# Editing a minibinder against protein 029R of Invertebrate iridescent virus 6

The target is the uncharacterized protein 029R, or possibly one domain of it: MVERLGIAVEDRSPKLRKQAIRERFVLFKKNTERVEKYEYYAIRGQSIYINGRLSKLQSERYPKMIILLDIFCQPNPRNLFLRFKERIDGKSEWENNFTYAGNNIGCTKEMESDMIRIFNELDDEKRDV

The starting binder has 63 residues in three helices: NREIRRRLQELIRGFSRISTELLYAAIALGEAFEHDRSPEGVARTLARIEEYEAELRRLEAAQ

The site centers on a target strand running from I66 to F72, which offers hydrophobic side chains and backbone groups for hydrogen bonding. The binder's first helix lies along this strand and reaches target I116 and D124, while its second helix covers target I67, D70 and F72. Every structure and binding outcome here comes from computation, not experiment.

## R13L + Y24F

What happens when binder R13 becomes leucine and Y24 loses its hydroxyl? The pair is predicted to impair binding severely. In the starting design, binder R13 hydrogen-bonds to the backbone of target L68 and rests against target L68 and I116, while binder Y24 meets target N51. The variant cannot be placed reliably, so its contacts offer no explanation. The starting design remains the current lead.

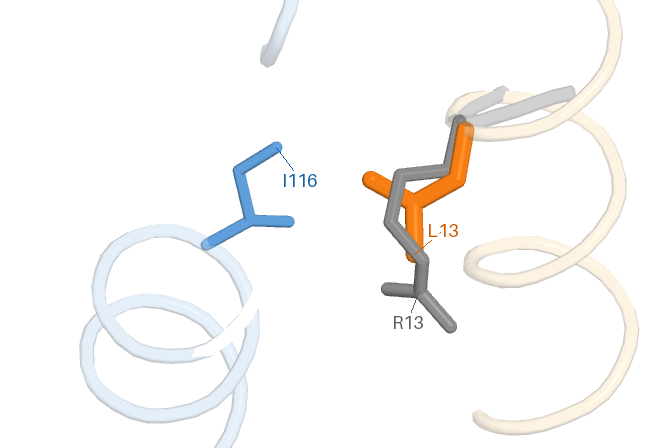
R13L near target I116, with the old binder overlaid on the new pose, the old side chain gray, the new one orange and the target blue. Dashes in these pictures mark polar contacts in a single prediction; a bond that most other predictions lack is treated as absent in the text.

## L23A + G30L

How does the second helix respond to less bulk at position 23 and more at 30? This design is predicted to bind far better and becomes the current lead. Binder G30 only grazes target F72, whereas L30 lies against both D70 and F72. Binder A23 gives up most of the leucine's contact with target I67. The binder shifts, bringing its T20 onto target Q58. Leucine plausibly fills a gap beside the aromatic ring while alanine lets the helix settle.

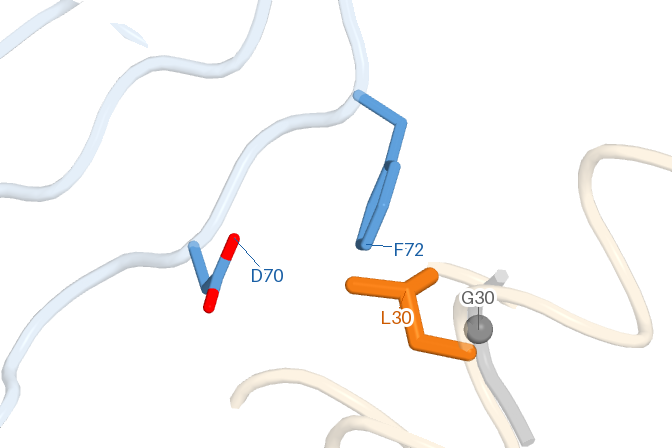
G30L beside target D70 and F72.

## S19R + H35R + E60R

What do three new arginines do? The predicted effect is positive, and all three enter the current lead. Binder position 35 moves from target Q19 to L16, while positions 19 and 60 have no lasting contact before or after. As the pose shifts, binder R17 gains a salt bridge with target E112, and binder T20 trades its hydrogen bond to target Q58 for one to the M65 backbone. The benefit may be indirect, and no single edit can claim it.

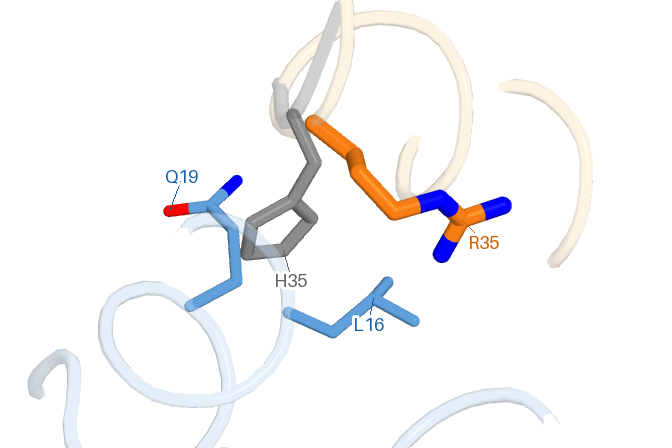
H35R near target L16 and Q19, with the old binder overlaid on the new pose.

## L22M + R35N

What if binder position 22 takes methionine and 35 takes asparagine? The variant slightly underperforms the current lead in silico and is dropped. Position 22 stays off the interface, and N35 touches target Q19 instead of L16. The bonds from binder R17 to target E112 and from binder T20 to target M65 disappear, suggesting that the previous shift is partly undone.

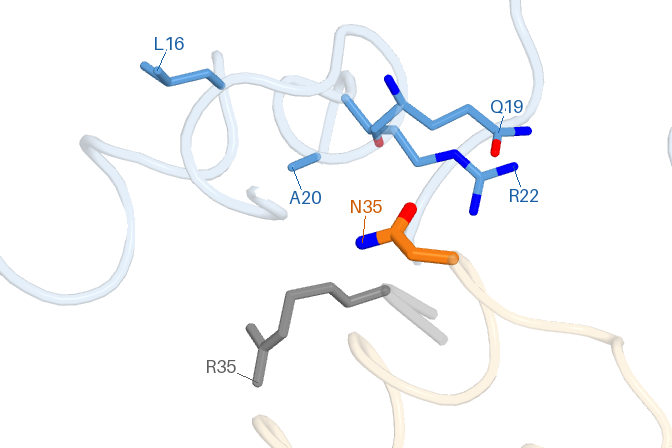
R35N among target L16, Q19, A20 and R22.

## Q9N + E34Q

How does the binder fare with a shorter amide at 9 and a neutral one at 34? It is predicted to bind far worse. In the current lead, binder Q9 hydrogen-bonds to the backbone of target D70, and binder E34 pairs with target R22 and contacts target Q19 and F72. Asparagine may lack the reach, and glutamine cannot form a salt bridge, but there is no dependable pose to check either idea against.

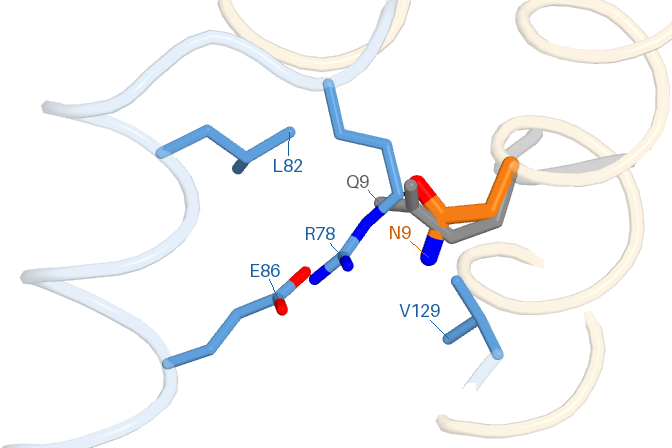
Q9N with target R78, L82, E86 and V129, the old binder overlaid on the new pose.

## R13P + L30R

What follows from proline at binder position 13 and arginine at 30? The predicted effect is strongly negative. P13 still touches target L68 but loses the hydrogen bond and the contact with target I116, and proline tends to disrupt helices. Binder R30 stays against target D70 and F72 and adds a salt bridge with D70, yet it also approaches the positive charge of target R24. Either edit could be costly.

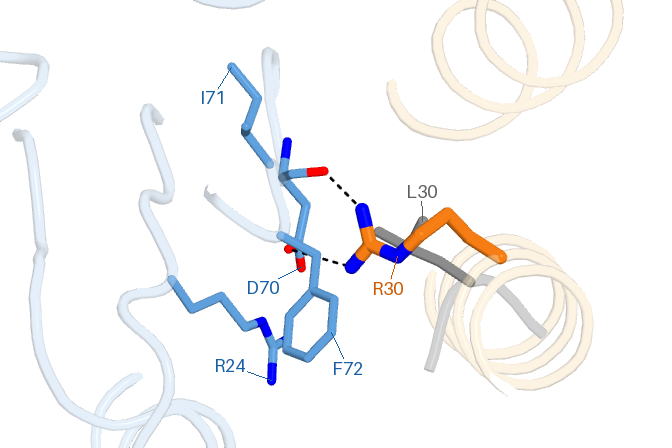
L30R beside target R24, D70, I71 and F72.

## R5Q + R13H

What if two arginines in the first helix become glutamine and histidine? The design underperforms in silico by a wide margin. Binder R5 sits against target R127, so glutamine might relieve repulsion, while histidine at 13 has less reach than arginine toward target L68 and I116. The variant has no reliable placement, which leaves the cause open.

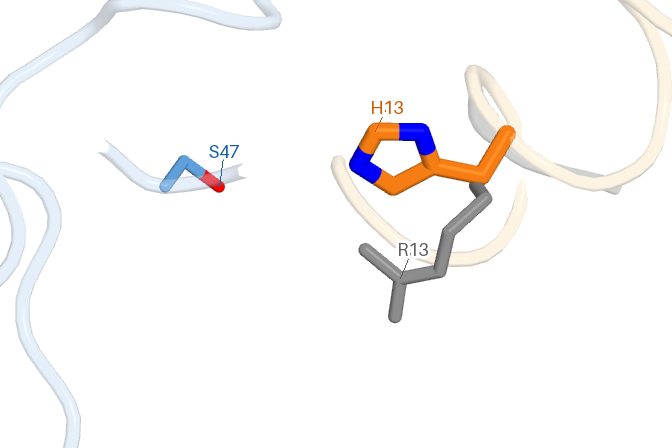
R13H with target S47, the old binder overlaid on the new pose.

## I12V + E34H

What comes of trimming binder I12 to valine and putting histidine at 34? Predicted binding is essentially unchanged, and the current lead stays. V12 keeps the contact with target I67. H34 remains on target F72 but loses the glutamate's bonds to target Q19 and R22. New salt bridges from binder R2 and R5 to target D128 and D124 may compensate.

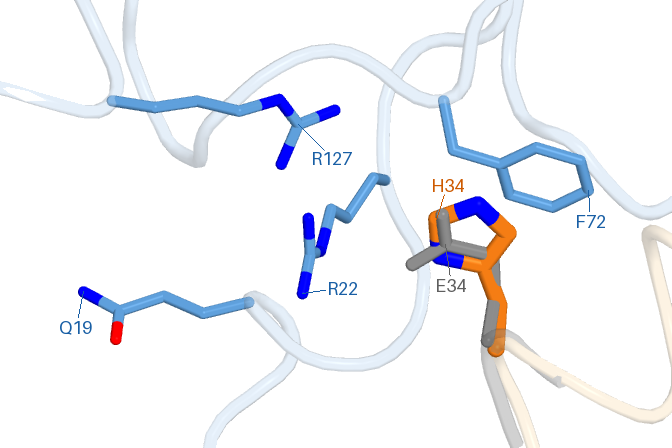
E34H among target Q19, R22, F72 and R127.

## A23L + Y24F + L30A

How does the binder do with leucine restored at 23, phenylalanine at 24 and alanine at 30? These edits are predicted to impair binding greatly. L23 regains target I67, but F24 loses the tyrosine's hydrogen bond and packing with target Q58, and A30 keeps target F72 while losing D70. The pose shifts, breaking the links from binder R17 and T20 to target E112 and M65.

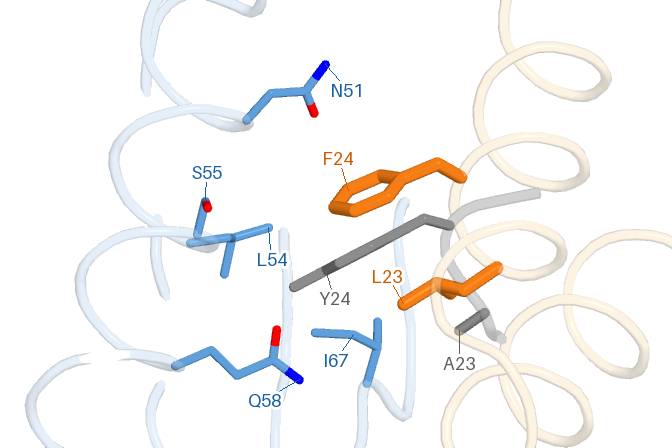
Y24F and A23L near target N51, L54, S55, Q58 and I67.

## T20S + A23L + Y24F

And if the same edits at 23 and 24 come with serine at 20? The design is predicted to bind far worse than the current lead. Binder S20 loses the threonine's hold on target Q58 and M65, and the binder adopts a different pose. Its L23 skims target L68 and I116, and its F24 leaves target Q58 for S113, I116 and R117. This stretch of helix appears to help orient the binder.

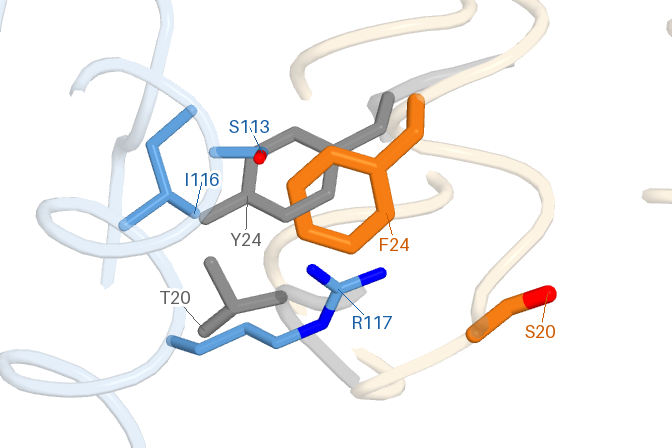
Y24F and T20S with target S113, I116 and R117, the old binder overlaid on the new pose.

## Y24F + L30A

What do Y24F and L30A do when binder position 23 stays alanine? The predicted effect is probably negative, so the current lead holds. F24 moves from target Q58 to L54 and S55, and A30 loses target D70 and hardly reaches F72. The trial that combines these edits with A23L fares much more clearly badly, which suggests that leucine at 23 is itself a burden here.

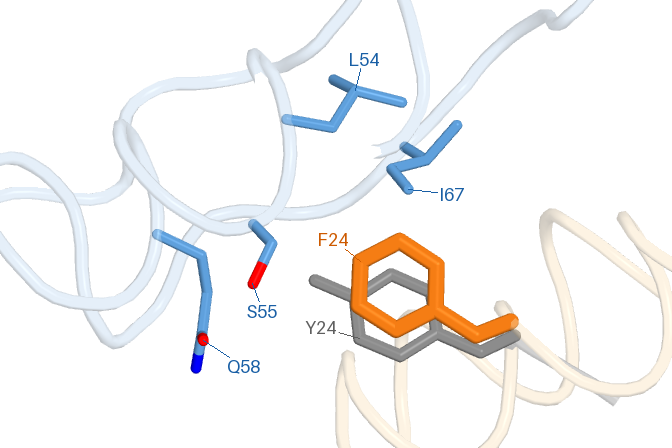
Y24F near target L54, S55, Q58 and I67.

## R13M + R35F

What happens when binder R13 and R35 become methionine and phenylalanine? The pair is predicted to improve binding slightly and joins the current lead. M13 lies against target L68 and I116 without the arginine's hydrogen bond, so that bond seems dispensable. F35 leaves target L16 for Q19, R22 and F72. A flexible nonpolar chain and an aromatic ring plausibly suit these surfaces, though their separate contributions are unknown.

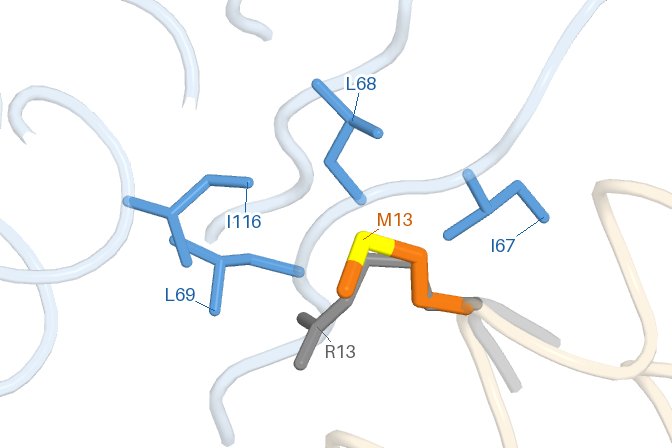
R13M beside target I67, L68, L69 and I116.

## Y24W + E31W

How do two tryptophans in the second helix fare? The variant heavily underperforms in silico. Binder Y24 now makes only glancing contacts, whereas W24 meets target R4, N51 and L54. Binder W31 keeps the glutamate's contact with target F72 and adds I7, R24 and S47. However, binder R2 and R5 both lose their salt bridges with target D124. The bulky rings may gain surface at the first helix's expense.

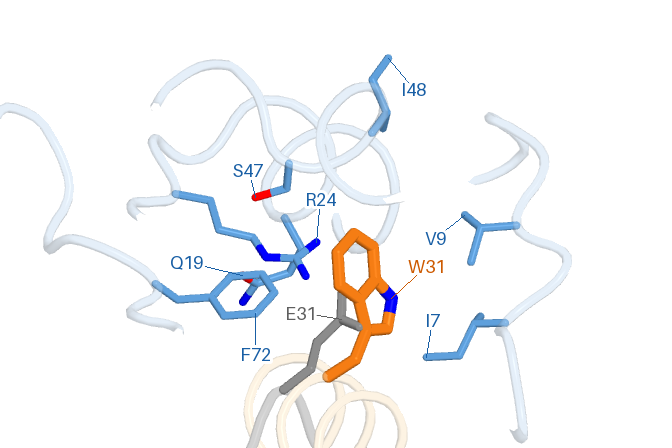
E31W among target I7, R24, S47, F72 and their neighbors.

## R17Y + E31S + F35L

What about tyrosine at binder position 17, serine at 31 and leucine at 35? This design is predicted to bind worse. Y17 stays on target I66 but loses the salt bridge with target E112. S31 retains target F72 and adds a backbone hydrogen bond with target Q19, while L35 abandons target Q19, R22 and F72 for K15. The lost charge pair and aromatic packing are both plausible causes.

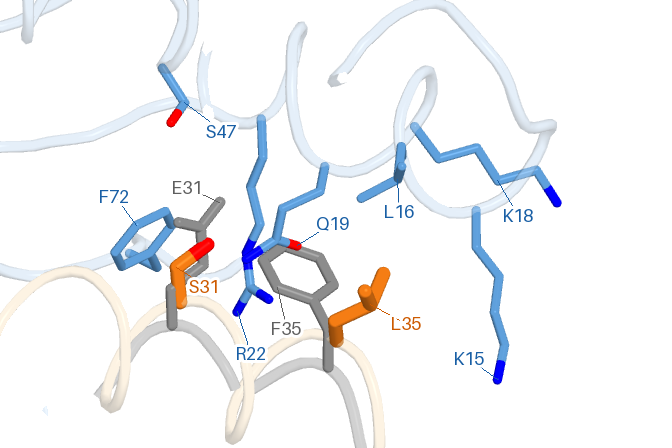
F35L and E31S near target K15, Q19, R22 and F72.

## S16Y + E31M + F35T

How does the binder respond to tyrosine at 16, methionine at 31 and threonine at 35? The predicted effect is sharply negative, and no trustworthy pose emerges. In the current lead, binder S16 nestles against target I66 and I67 and hydrogen-bonds to the I67 backbone, where a tyrosine may not fit. Binder E31 and F35 both contact target F72, so their replacements could also matter.

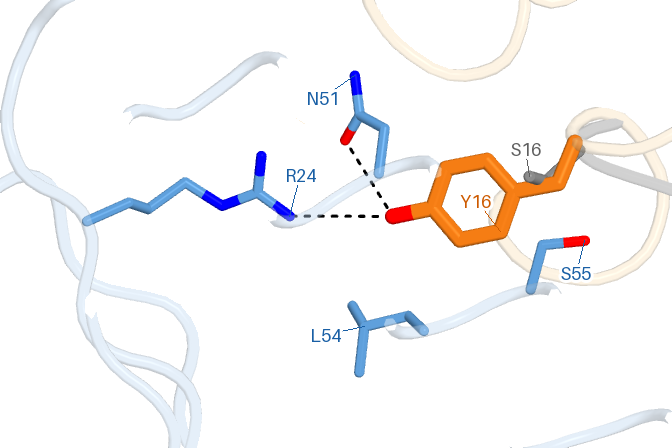
S16Y with target R24, N51, L54 and S55, the old binder overlaid on the new pose.

## Q9V + E21L

What if binder Q9 and E21 both turn hydrophobic? The variant is predicted to bind far worse and has no settled position. E21 only brushes target Q58, but Q9 contacts target L69 and bonds to the D70 backbone. Valine's side chain cannot make that bond. Together with the Q9N trial, this hints that glutamine matters, although neither edit is tested alone.

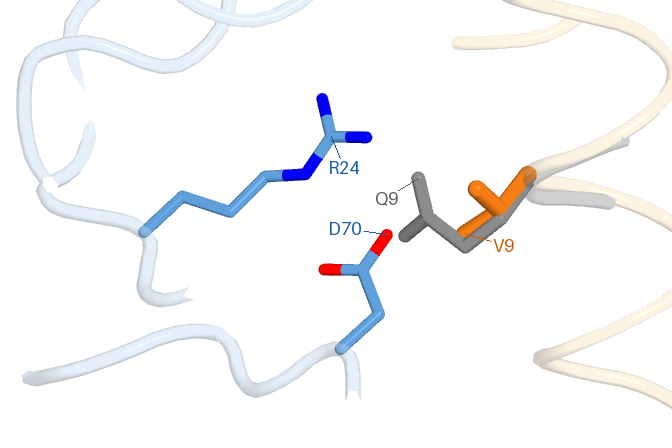
Q9V with target R24 and D70, the old binder overlaid on the new pose.

## E21R + F35A

What results from reversing the charge at binder position 21 and placing alanine at 35? The edits are predicted to impair binding severely. Alanine removes the ring that covers target Q19, R22 and F72, while arginine replaces a glutamate at the interface's edge. The new pose is too uncertain to show which matters more.

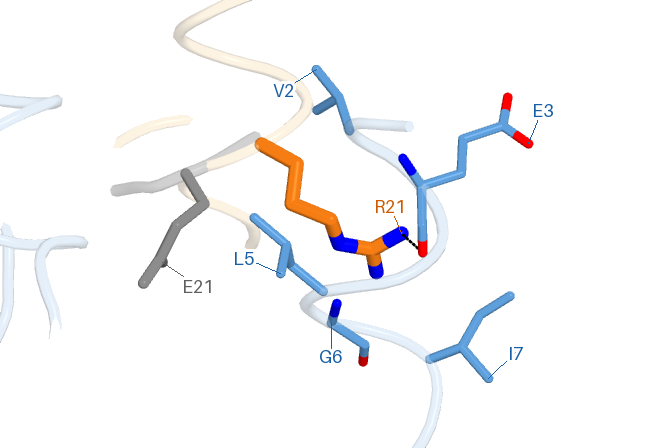
E21R with target V2, E3, L5, G6 and I7, the old binder overlaid on the new pose.

## E21R + F35E

And with glutamate at binder position 35 alongside E21R? This design also underperforms the current lead greatly in silico. Glutamate could in principle pair with target R22, which the phenylalanine touches, but no reliable pose supports that. Both variants carry R21 and lack F35, so the two causes remain entangled.

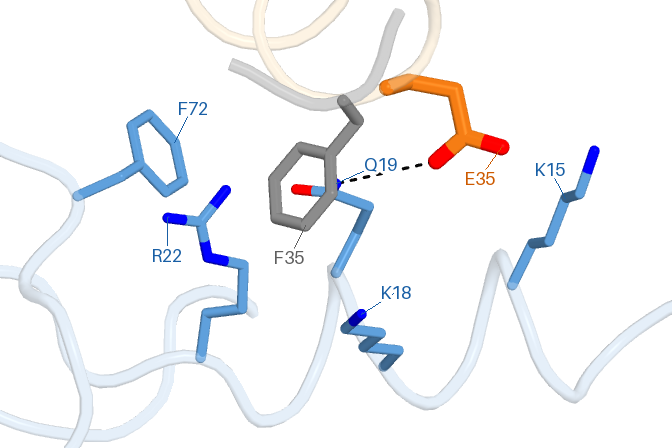
F35E near target K15, K18, Q19, R22 and F72.

## I12M + Y24H

What do methionine at binder position 12 and histidine at 24 bring? The predicted effect is strongly negative. In the current lead, I12 rests on target I67, and Y24 lightly touches target L54, Q58 and I67. The variant cannot be positioned with confidence, and these modest contacts do not explain so large a drop.

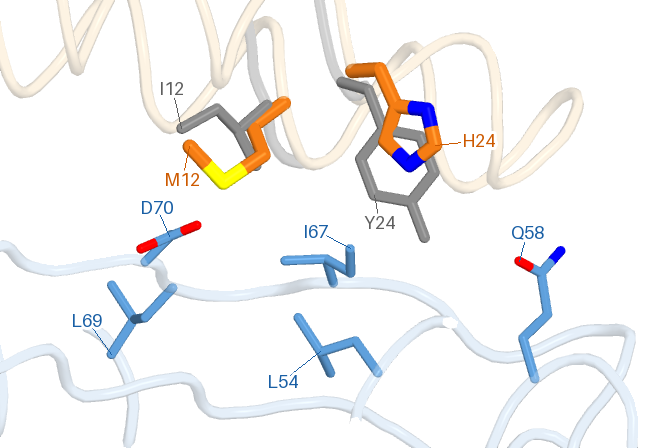
I12M and Y24H near target L54, Q58, I67, L69 and D70.

## The resulting design

The best design overall comes from the R13M + R35F trial. Relative to the start, it carries R13M + S19R + L23A + G30L + H35F + E60R, and it is predicted to bind far better, with a confidently modelled interface.

Its sequence is: NREIRRRLQELIMGFSRIRTELAYAAIALLEAFEFDRSPEGVARTLARIEEYEAELRRLRAAQ

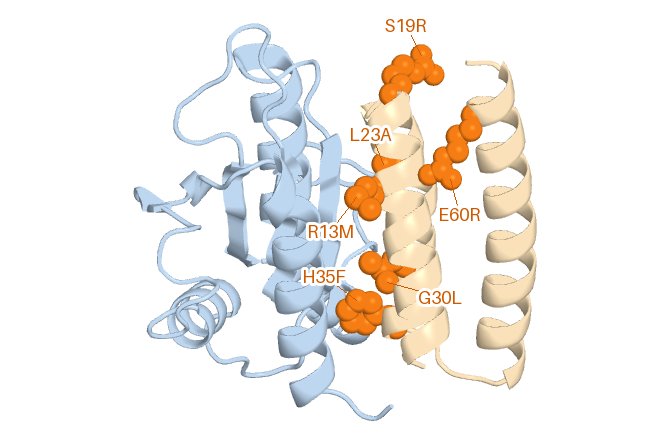
The whole final complex, with the target pale blue, the binder pale orange and the side chains that differ from the start as orange spheres.

## What this target wants from a binder

The predictions favor a binder that covers the target strand while hydrogen-bonding to the backbone along it. Binder Q9, S16 and T20 supply those bonds, to target D70, I67 and M65 respectively. Around them, isoleucine or valine at binder position 12 covers target I67, and a long, flexible methionine or arginine at 13 reaches target L68 and I116. Binder R2 and R5 pair with target D124, and binder R17 with target E112.

Around target F72, the predictions favor leucine at binder position 30 and phenylalanine at 35, supported by a small alanine at 23. Tyrosine is the safest choice at 24, since every design replacing it fares worse or probably worse in silico.

The predictions discourage proline within the first helix, arginine at binder position 30 near target R24, a bulky residue at 16, paired tryptophans at 24 and 31, and the replacement of binder Q9 or E21. Because the edits come in groups, most of these preferences are inferences from combinations.